The starting design is a 118-residue nanobody modelled against a cystatin domain-containing protein from Oppiella nova, possibly a single domain of that protein.

Target sequence: MNTYIVLSLLFVGLNAFPMTTPDSDSVGDVKDVDPNQPEVKEAISFAFNVIHSSIDSTHAIAMGKVLKAQSQVVSGEKFYITLEVNETDCAKHVTDLKPCKVIRSEVCTSVVLSRHWDPTDKNQILSFSCNGI

Starting nanobody: EVQLVESGGGLVQAGGSLRLSCAASGSGISIIASRWYRQAPGKQRELVASIGFRGRLTYVDSVKGRFTISRDNAENTLYLQMNSLKPEDTAVYYCWDLIRSENIRKYWGQGTQVTVSS

The predicted pose of the binder on its target:
């Protein structure tokens, strides 16, 4: 249900088309959640780390605003995260990013699957994209 | 199930060249981002070169102009062409890939030794 769930959320007007894939797990409604709630904040940090690791910049990358956070009960919990990812004018190794100026900003989305009962593989990235890519 | 296997390391004289390869195994995978790291004896692992998810290439200053990172997406194979090798390039080289399958995960290769003799 990973790709279909993500696509259905991106195309709000398409909720009615039939799903042909069998689904043995119960799926709850998608709801807005507070990005500062501990489990949500953990998922956001996890998503940012993976997105950050995929970026090929010689500049330091900072997390910007979390624009949206949603959750869905599945076999575990899915988090649908929208955040700003900022390239700064500081060198990559700089640890204090507060004086750094943002030179490029992009909006990234990610779906994180969290299974709290599995401490060895608690969080997984199901997808991410930035600025529609 | 997904594995990265480095090859192409070895002993080479200063000024010589080597080409490292890193093959990603598995069907139905796609490589999102790639990196080469190296670790010299007694030092921390350092980034050498990268390909980001948009295809932008980056290099550490000490290898610019001498090393070239590339990837063959049809073969899921990452390369590092190393020219004008110096004794300071002696290290174990590791490939790193961010790979999409059912999910997106980071994978490390086992490492391949490069030794540049003076």
């Amino acid at each position: 249900m990973n790709t279909y769930i993500v696509l259905s959320l991106l195309f709000v007007g398409l909720n009615a088309f039939p799903m042909t894939t069998p689904d043995s797990d119960s799926v709850g409604d998608v709801k807005d959640v507070d990005p500062n709630q501990p489990e949500v904040k953990e998922a956001i940090s996890f998503a940012f780390n993976v997105i950050h690791s995929s970026i090929d910049s010689t500049h330091a990358i900072a997390m910007g605003k979390v624009l949206k956070a949603q959750s869905q009960v599945v076999s575990g919990e899915k988090f649908y995260i929208t955040l700003e990812v900022n390239e700064t004018d500081c060198a990559k190794h700089v640890t204090d990013l507060k004086p750094c100026k943002v030179i490029r900003s992009e909006v990234c989305t990610s779906v994180v699957l969290s299974r709290h009962w599995d401490p060895t593989d608690k969080n997984q990235i199901l997808s991410f994209s930035c600025n529609g890519i | 199930e997904v594995q990265l296997v480095e090859s192409g390391g070895g002993l080479v004289q200063a000024g010589g060249s080597l080409r490292l390869s890193c093959a990603a195994s598995g069907s139905g995978i796609s490589i999102i981002a790639s990196r080469w790291y190296r670790q010299a004896p007694g030092k921390q692992r350092e980034l050498v070169a990268s390909i980001g998810f948009r295809g932008r290439l980056t290099y550490v200053d000490s290898v610019k102009g001498r090393f070239t990172i590339s990837r063959d997406n049809a073969e899921n194979t990452l390369y590092l062409q190393m020219n004008s090798l110096k004794p300071e390039d002696t290290a174990v080289y590791y490939c790193w890939d961010l790979i999409r399958s059912e999910n997106i995960r980071k994978y490390w290769g086992q490492g391949t030794q490069v030794t540049v003799s003076s």

Numbering runs sequentially along each chain and follows no antibody scheme. The nanobody's CDR1 rests against the target's helix at Ser53 and Ser54. CDR2 reaches from that helix to loop residues Ile55 and Asp56 and strand residues Glu106 and Cys130. CDR3 lies along the target strand from Gln124 to Phe128 and also meets the helix at Asn49 and Val50.

Every structure and effect here is computed by prediction, and none is measured. Each trial makes one substitution in the parent sequence, meaning the best design up to that point, and is compared with it.

Trial 1 changes glutamate 102 to proline in CDR3, where the glutamate only grazes target Leu126. The variant shows much poorer predicted binding and cannot be placed reliably on the target. So light a contact hardly explains the loss. Proline restricts the backbone and may distort the loop just before it pairs with the target strand.

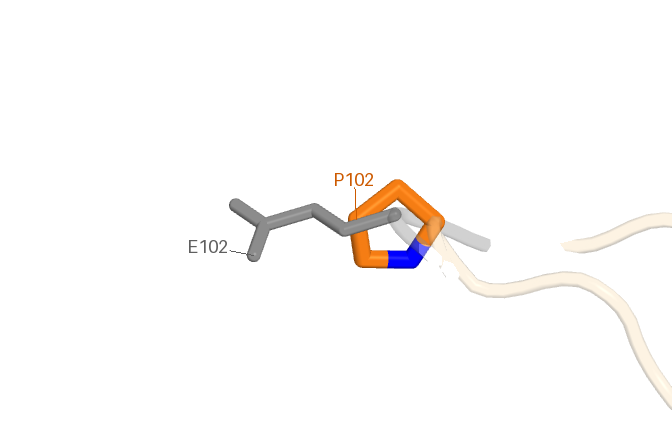
Glutamate 102 to proline is overlaid on the parent pose with no target residue near enough to draw, in a scheme where old side chains are gray, new ones orange and target residues blue. Throughout, dashed lines are the polar contacts of just the one model drawn; the description keeps to bonds found in a majority of the models.

Trial 2 changes arginine 35 to proline. This CDR1 arginine lies against target Ser53 and hydrogen-bonds to its backbone, near the like charge of target Lys92. The predicted binding outcome, relative to the parent sequence, is a large loss, and the docking becomes uncertain. Proline cannot supply that hydrogen bond and may also disturb the nanobody's own strand.

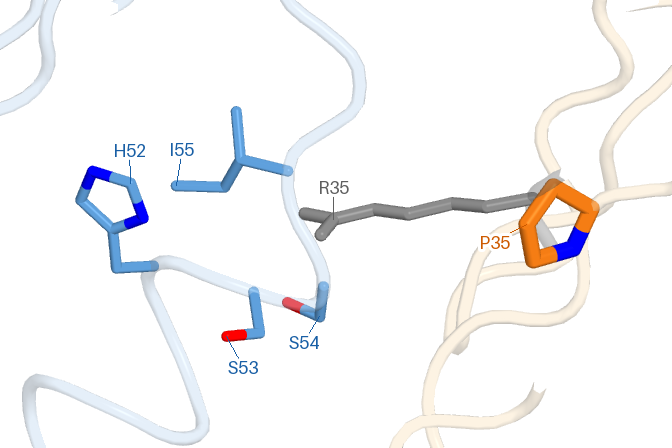
Arginine 35 to proline is shown with target His52, Ser53, Ser54 and Ile55.

Trial 3 changes arginine 56 to lysine in CDR2. The arginine contacts target Asp56, hydrogen-bonds to it through its own backbone, and sits near the positive target Arg104. The variant is annotated as strongly affinity-lowering in the prediction, with no dependable binding mode. Lysine keeps both charge and backbone, so arginine's broad, flat guanidinium group may be what matters.

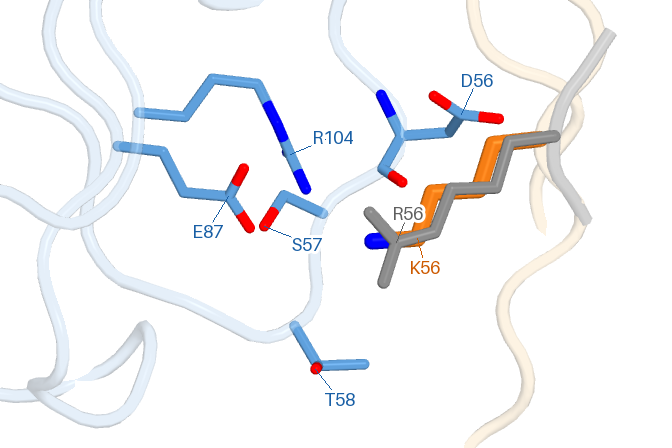
Arginine 56 to lysine is overlaid on the parent pose beside target Asp56, Ser57, Thr58, Glu87 and Arg104.

Trial 4 changes glycine 52 to asparagine in CDR2, where the glycine backbone hydrogen-bonds to target Asp56. Introducing asparagine sharply lowers the predicted affinity, and the complex is poorly defined. A side chain here may crowd the close approach to the target, or disfavor a backbone shape that glycine adopts easily.

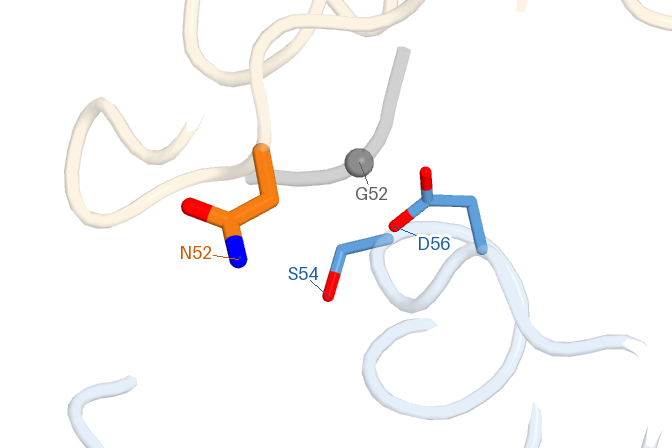
Glycine 52 to asparagine is shown with target Ser54 and Asp56.

Trial 5 changes arginine 100 to phenylalanine in CDR3. The arginine has only a marginal contact with target Phe128. The takeaway is that predicted binding deteriorates badly, leaving no trustworthy arrangement of the two chains. An aromatic ring might suit a neighboring phenylalanine in principle, and the contacts do not explain this result.

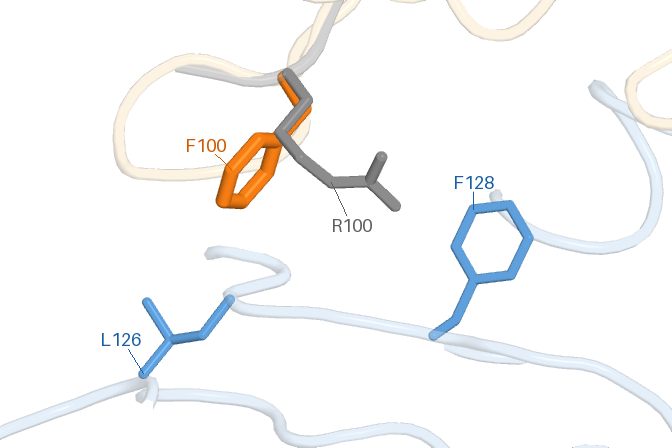
Arginine 100 to phenylalanine is overlaid on the parent pose near target Leu126 and Phe128.

Trial 6 changes arginine 35 to leucine, returning to the side chain that lies on target Ser53 and bonds to its backbone. The model suggests that affinity is far lower than before, and it finds no convincing placement. Leucine suits a strand better than proline does, yet neither can donate a side-chain hydrogen bond. That bond probably outweighs any repulsion from target Lys92.

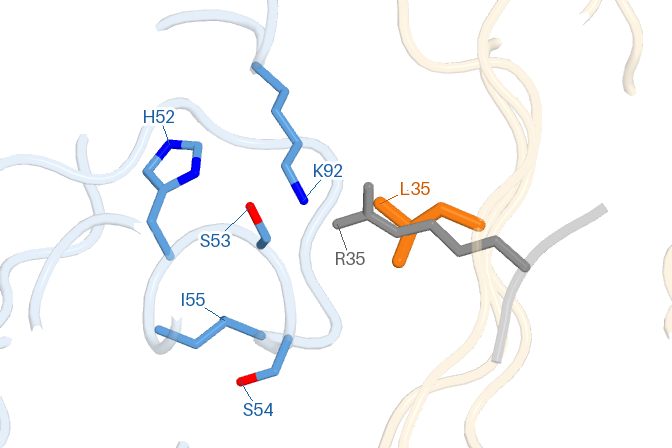
Arginine 35 to leucine is shown with target His52 through Ile55 and Lys92.

Trial 7 changes isoleucine 104 to methionine in CDR3. The isoleucine pairs backbone to backbone with target Ile125 and nestles against Ile125, Ser127 and Phe128. The variant shows much weaker predicted binding, with its position on the target unresolved. Methionine is also hydrophobic, but it is flexible and unbranched, so it may fit the surface and support the strand pairing less well.

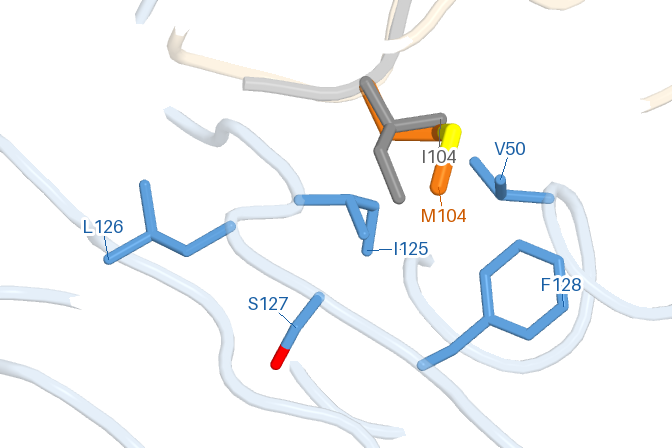
Isoleucine 104 to methionine is overlaid on the parent pose among target Val50 and Ile125 through Phe128.

Trial 8 changes isoleucine 104 to valine, at the same contact with target Ile125, Ser127 and Phe128. Against the parent sequence, the computed outcome is a heavy loss, and no reliable contacts can be read. Valine keeps the branching but is a carbon shorter. Together with methionine, this suggests that the site needs both the size and the shape of isoleucine.

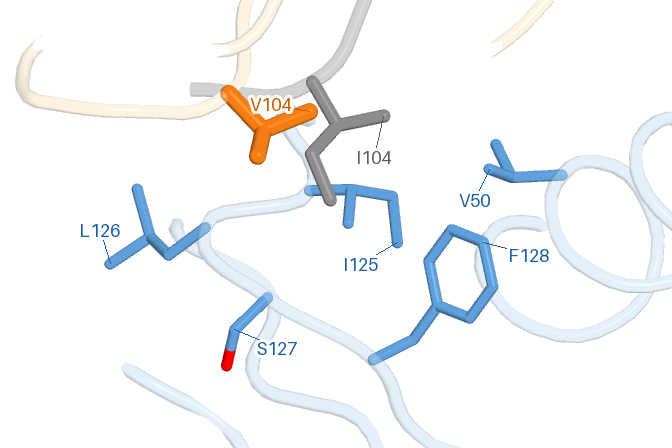
Isoleucine 104 to valine is shown with target Val50 and Ile125 through Phe128.

Trial 9 changes leucine 57 to arginine in CDR2, where the leucine just brushes target Asp56. The variant is annotated as affinity-enhancing in the prediction. Arg57 makes no persistent contact with the target, so the contacts leave the gain unexplained. Trading a possibly exposed hydrophobic group for a positive charge near an aspartate could help. Arg57 joins the parent sequence.

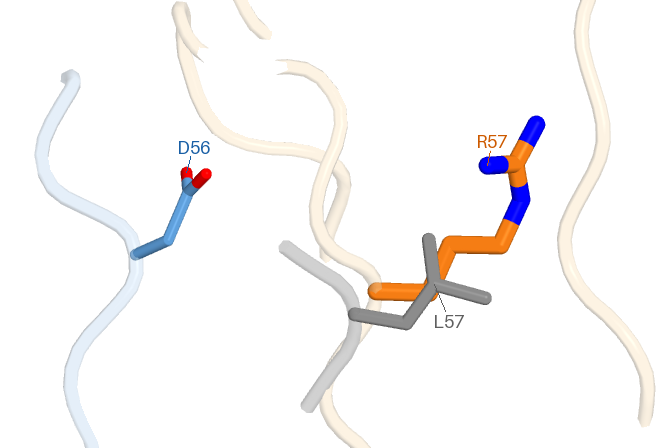
Leucine 57 to arginine is shown with target Asp56.

Trial 10 changes lysine 106 to proline in CDR3. The lysine hydrogen-bonds to Asn49 and lies across Val50 on the target helix. Introducing proline greatly lowers the expected affinity, and the model no longer settles on a binding mode. Proline has neither the reach nor the amino group for those contacts, and it may also bend the loop.

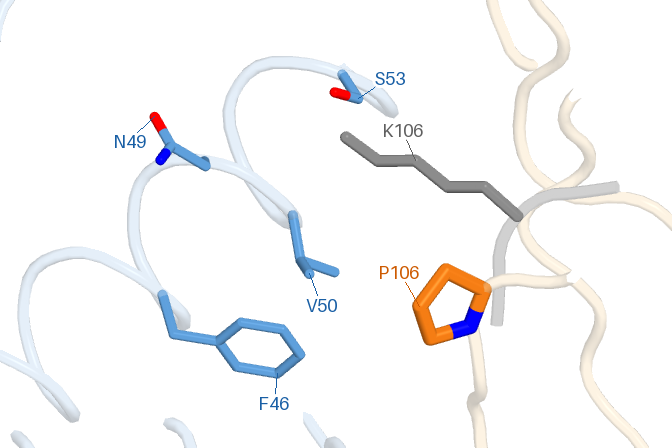
Lysine 106 to proline is shown with target Phe46, Asn49, Val50 and Ser53.

Trial 11 changes glycine 52 to tyrosine, at the position whose backbone bonds to target Asp56 in the starting design. The takeaway is that modelled binding deteriorates severely, and the docked arrangement is doubtful. With both asparagine and tyrosine disfavored, the likely reading is that this spot needs glycine's small size or backbone freedom.

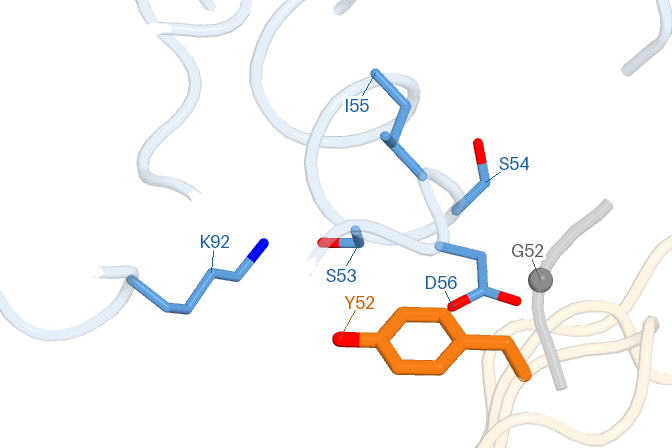
Glycine 52 to tyrosine is shown with target Ser53 through Asp56 and Lys92.

Trial 12 changes phenylalanine 53 to tyrosine in CDR2. In the parent sequence, the phenylalanine shares a backbone hydrogen bond with target Ser54 and rests against Ser54 and Cys130. The model suggests that affinity is higher than before. Tyr53 keeps those contacts, also touches target Ile55, and hydrogen-bonds to target Glu106. The added hydroxyl plausibly suits a site where a nonpolar patch borders a carboxylate. Tyr53 is carried forward alongside Arg57.

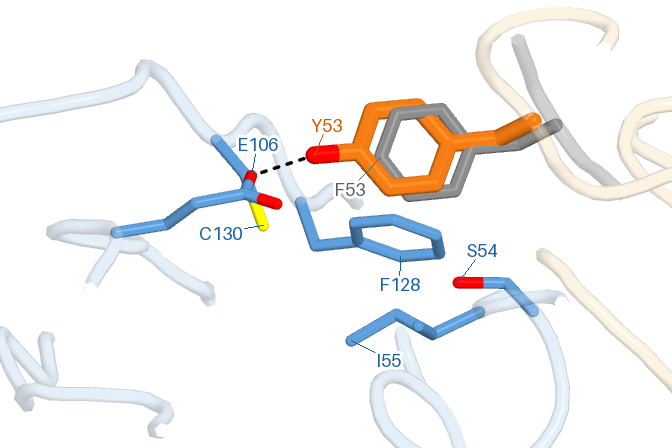
Phenylalanine 53 to tyrosine is shown with target Ser54, Ile55, Glu106, Phe128 and Cys130.

Trial 13 changes isoleucine 32 to proline in CDR1, where the isoleucine now leans on target Phe128. The variant shows far poorer predicted binding and lacks a credible placement. Proline probably gives up hydrophobic contact with the ring and may reshape CDR1, but this trial cannot separate the two effects.

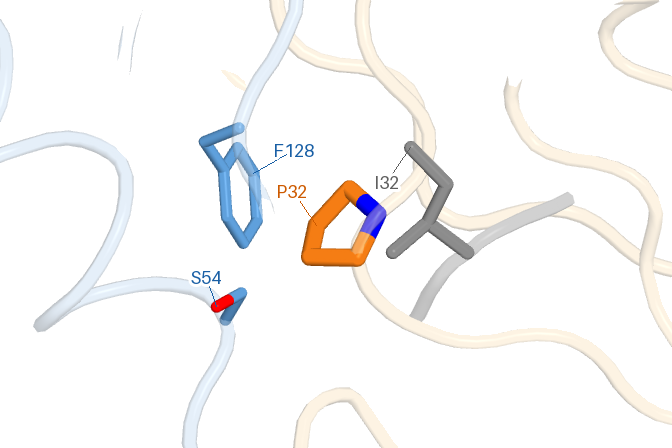
Isoleucine 32 to proline is shown with target Ser54 and Phe128.

Trial 14 changes lysine 106 to tyrosine, again at the contact with target Asn49 and Val50. The predicted outcome against the parent sequence is a large loss, with the complex left uncertain. Tyrosine does not constrain the backbone as proline does, so the shared loss points toward lysine itself. Its flexible chain may be needed to cross Val50 and bring a charged tip to Asn49.

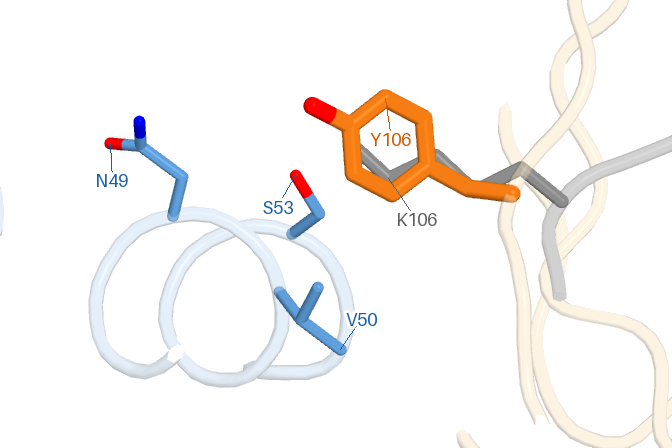
Lysine 106 to tyrosine is shown with target Asn49, Val50 and Ser53.

Trial 15 changes asparagine 103 to tryptophan in CDR3, where the asparagine hydrogen-bonds to target Gln124. The variant is annotated as affinity-lowering in the prediction. Trp103 spreads over target Leu113, Gln124 and Leu126 without making that hydrogen bond. The broader contact brings no benefit, perhaps because the bulky ring strains the neighboring strand pairing.

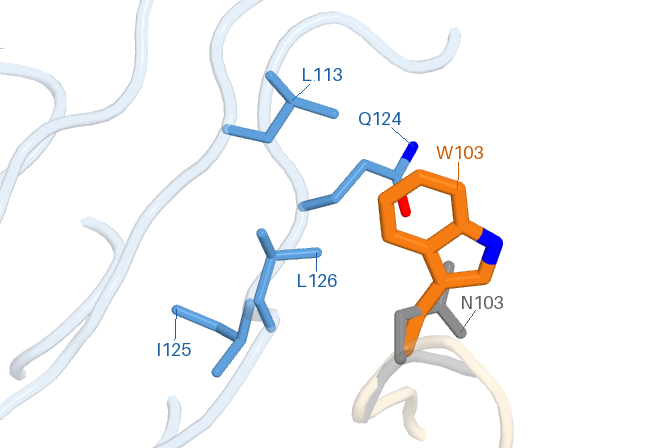
Asparagine 103 to tryptophan is shown with target Leu113, Gln124, Ile125 and Leu126.

Trial 16 changes asparagine 103 to valine, replacing the same hydrogen-bond partner of target Gln124. Introducing valine raises the predicted affinity. Val103 sits against Gln124, and elsewhere the binder's Tyr53 gains contact with target Ile133. Valine also gives up the hydrogen bond, so its loss alone is unlikely to explain the tryptophan result. A compact, branched residue may favor the extended backbone that pairs with the target. Val103 enters the parent sequence.

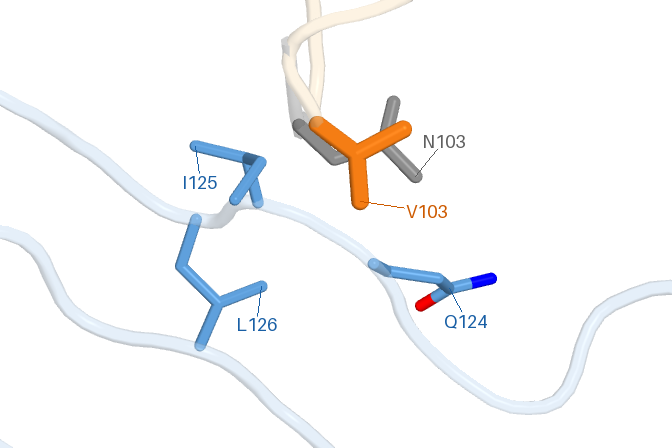
Asparagine 103 to valine is shown with target Gln124, Ile125 and Leu126.

Trial 17 changes tyrosine 53 to glutamate. The tyrosine bonds backbone to backbone with target Ser54, hydrogen-bonds to Glu106, and contacts Ser54, Ile55, Cys130 and Ile133. The takeaway is that predicted binding holds roughly steady. Glu53 retains only the backbone bond, while the binder's Gly52 regains its backbone bond to target Asp56. That may compensate, but the result shows that the model needs neither the ring nor its bond to Glu106, and it makes the explanation for tyrosine's earlier gain less certain. The parent sequence keeps Tyr53.

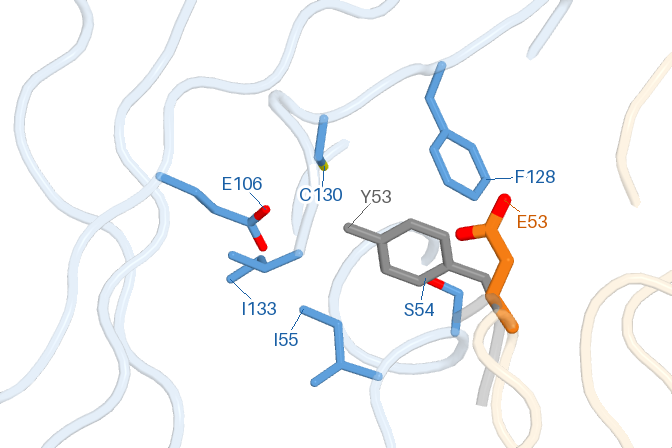
Tyrosine 53 to glutamate is shown with target Ser54, Ile55, Glu106, Phe128, Cys130 and Ile133.

Trial 18 changes threonine 58 to arginine in CDR2, where the threonine rests against target Asp56. The model suggests that affinity stays about where it was. Arg58 keeps that contact and adds a salt bridge and backbone-mediated hydrogen bonds with Asp56, while the binder's Tyr53 loses touch with target Ile133. The new bonds may be offset by that loss, or by the cost of desolvating and ordering a long charged side chain. Thr58 stays.

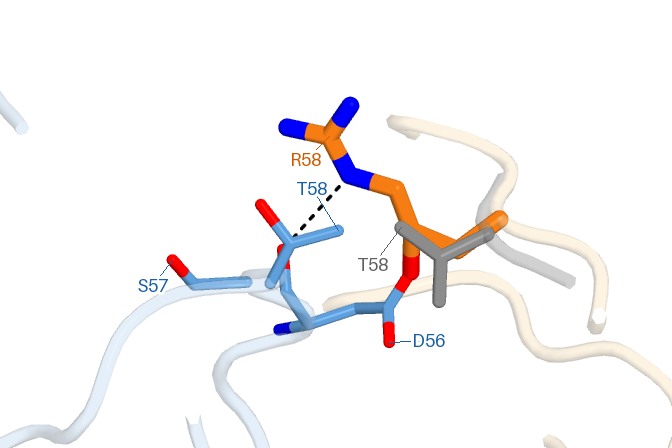
Threonine 58 to arginine is shown with target Asp56, Ser57 and Thr58.

The best design overall comes from trial 16 and carries leucine 57 to arginine, phenylalanine 53 to tyrosine and asparagine 103 to valine. It is predicted to bind far better than the starting design, and its interface is modelled with confidence.

Final nanobody: EVQLVESGGGLVQAGGSLRLSCAASGSGISIIASRWYRQAPGKQRELVASIGYRGRRTYVDSVKGRFTISRDNAENTLYLQMNSLKPEDTAVYYCWDLIRSEVIRKYWGQGTQVTVSS

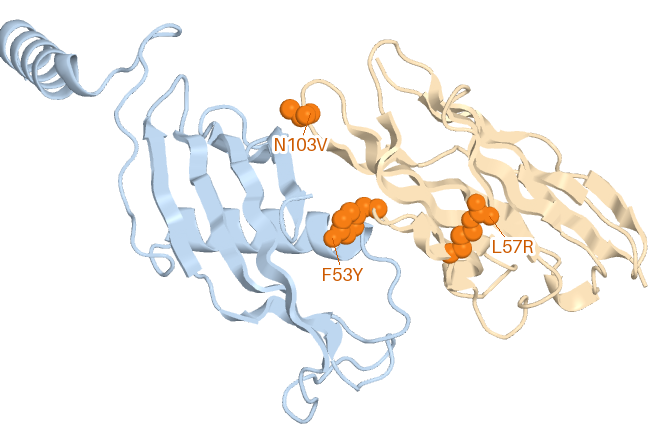
The whole final complex is shown with the target in pale blue, the binder in pale orange, and the side chains that differ from the start as orange spheres.

The predictions favor a binder that holds the target's helix and neighboring strand together. Along the strand, they favor isoleucine at binder position 104, paired with target Ile125 and fitted against Ser127 and Phe128, and a compact valine at 103 beside target Gln124. Binder Ile32 also covers Phe128. On the helix, they favor long hydrogen-bond donors, with binder Arg35 reaching the backbone of target Ser53 and binder Lys106 reaching Asn49 across Val50.

In CDR2, the predictions favor glycine at 52 and arginine at 56 and 57, near target Asp56. Position 53 keeps its backbone bond to target Ser54 with every side chain tried; tyrosine is preferred to phenylalanine, though glutamate does about as well as tyrosine. The binder's Ala33, Trp96 and Leu98 also contact the helix, and its Arg54 and Arg105 form salt bridges with target Glu106 and Asp121, but these positions are untested.

The predictions argue against proline at binder positions 32, 35, 102 and 106, and against aromatic bulk at 52, 100, 103 and 106. Even conservative substitutions at 56 and 104 are costly in the model, while added contacts at 58 and 103 do not by themselves improve predicted binding.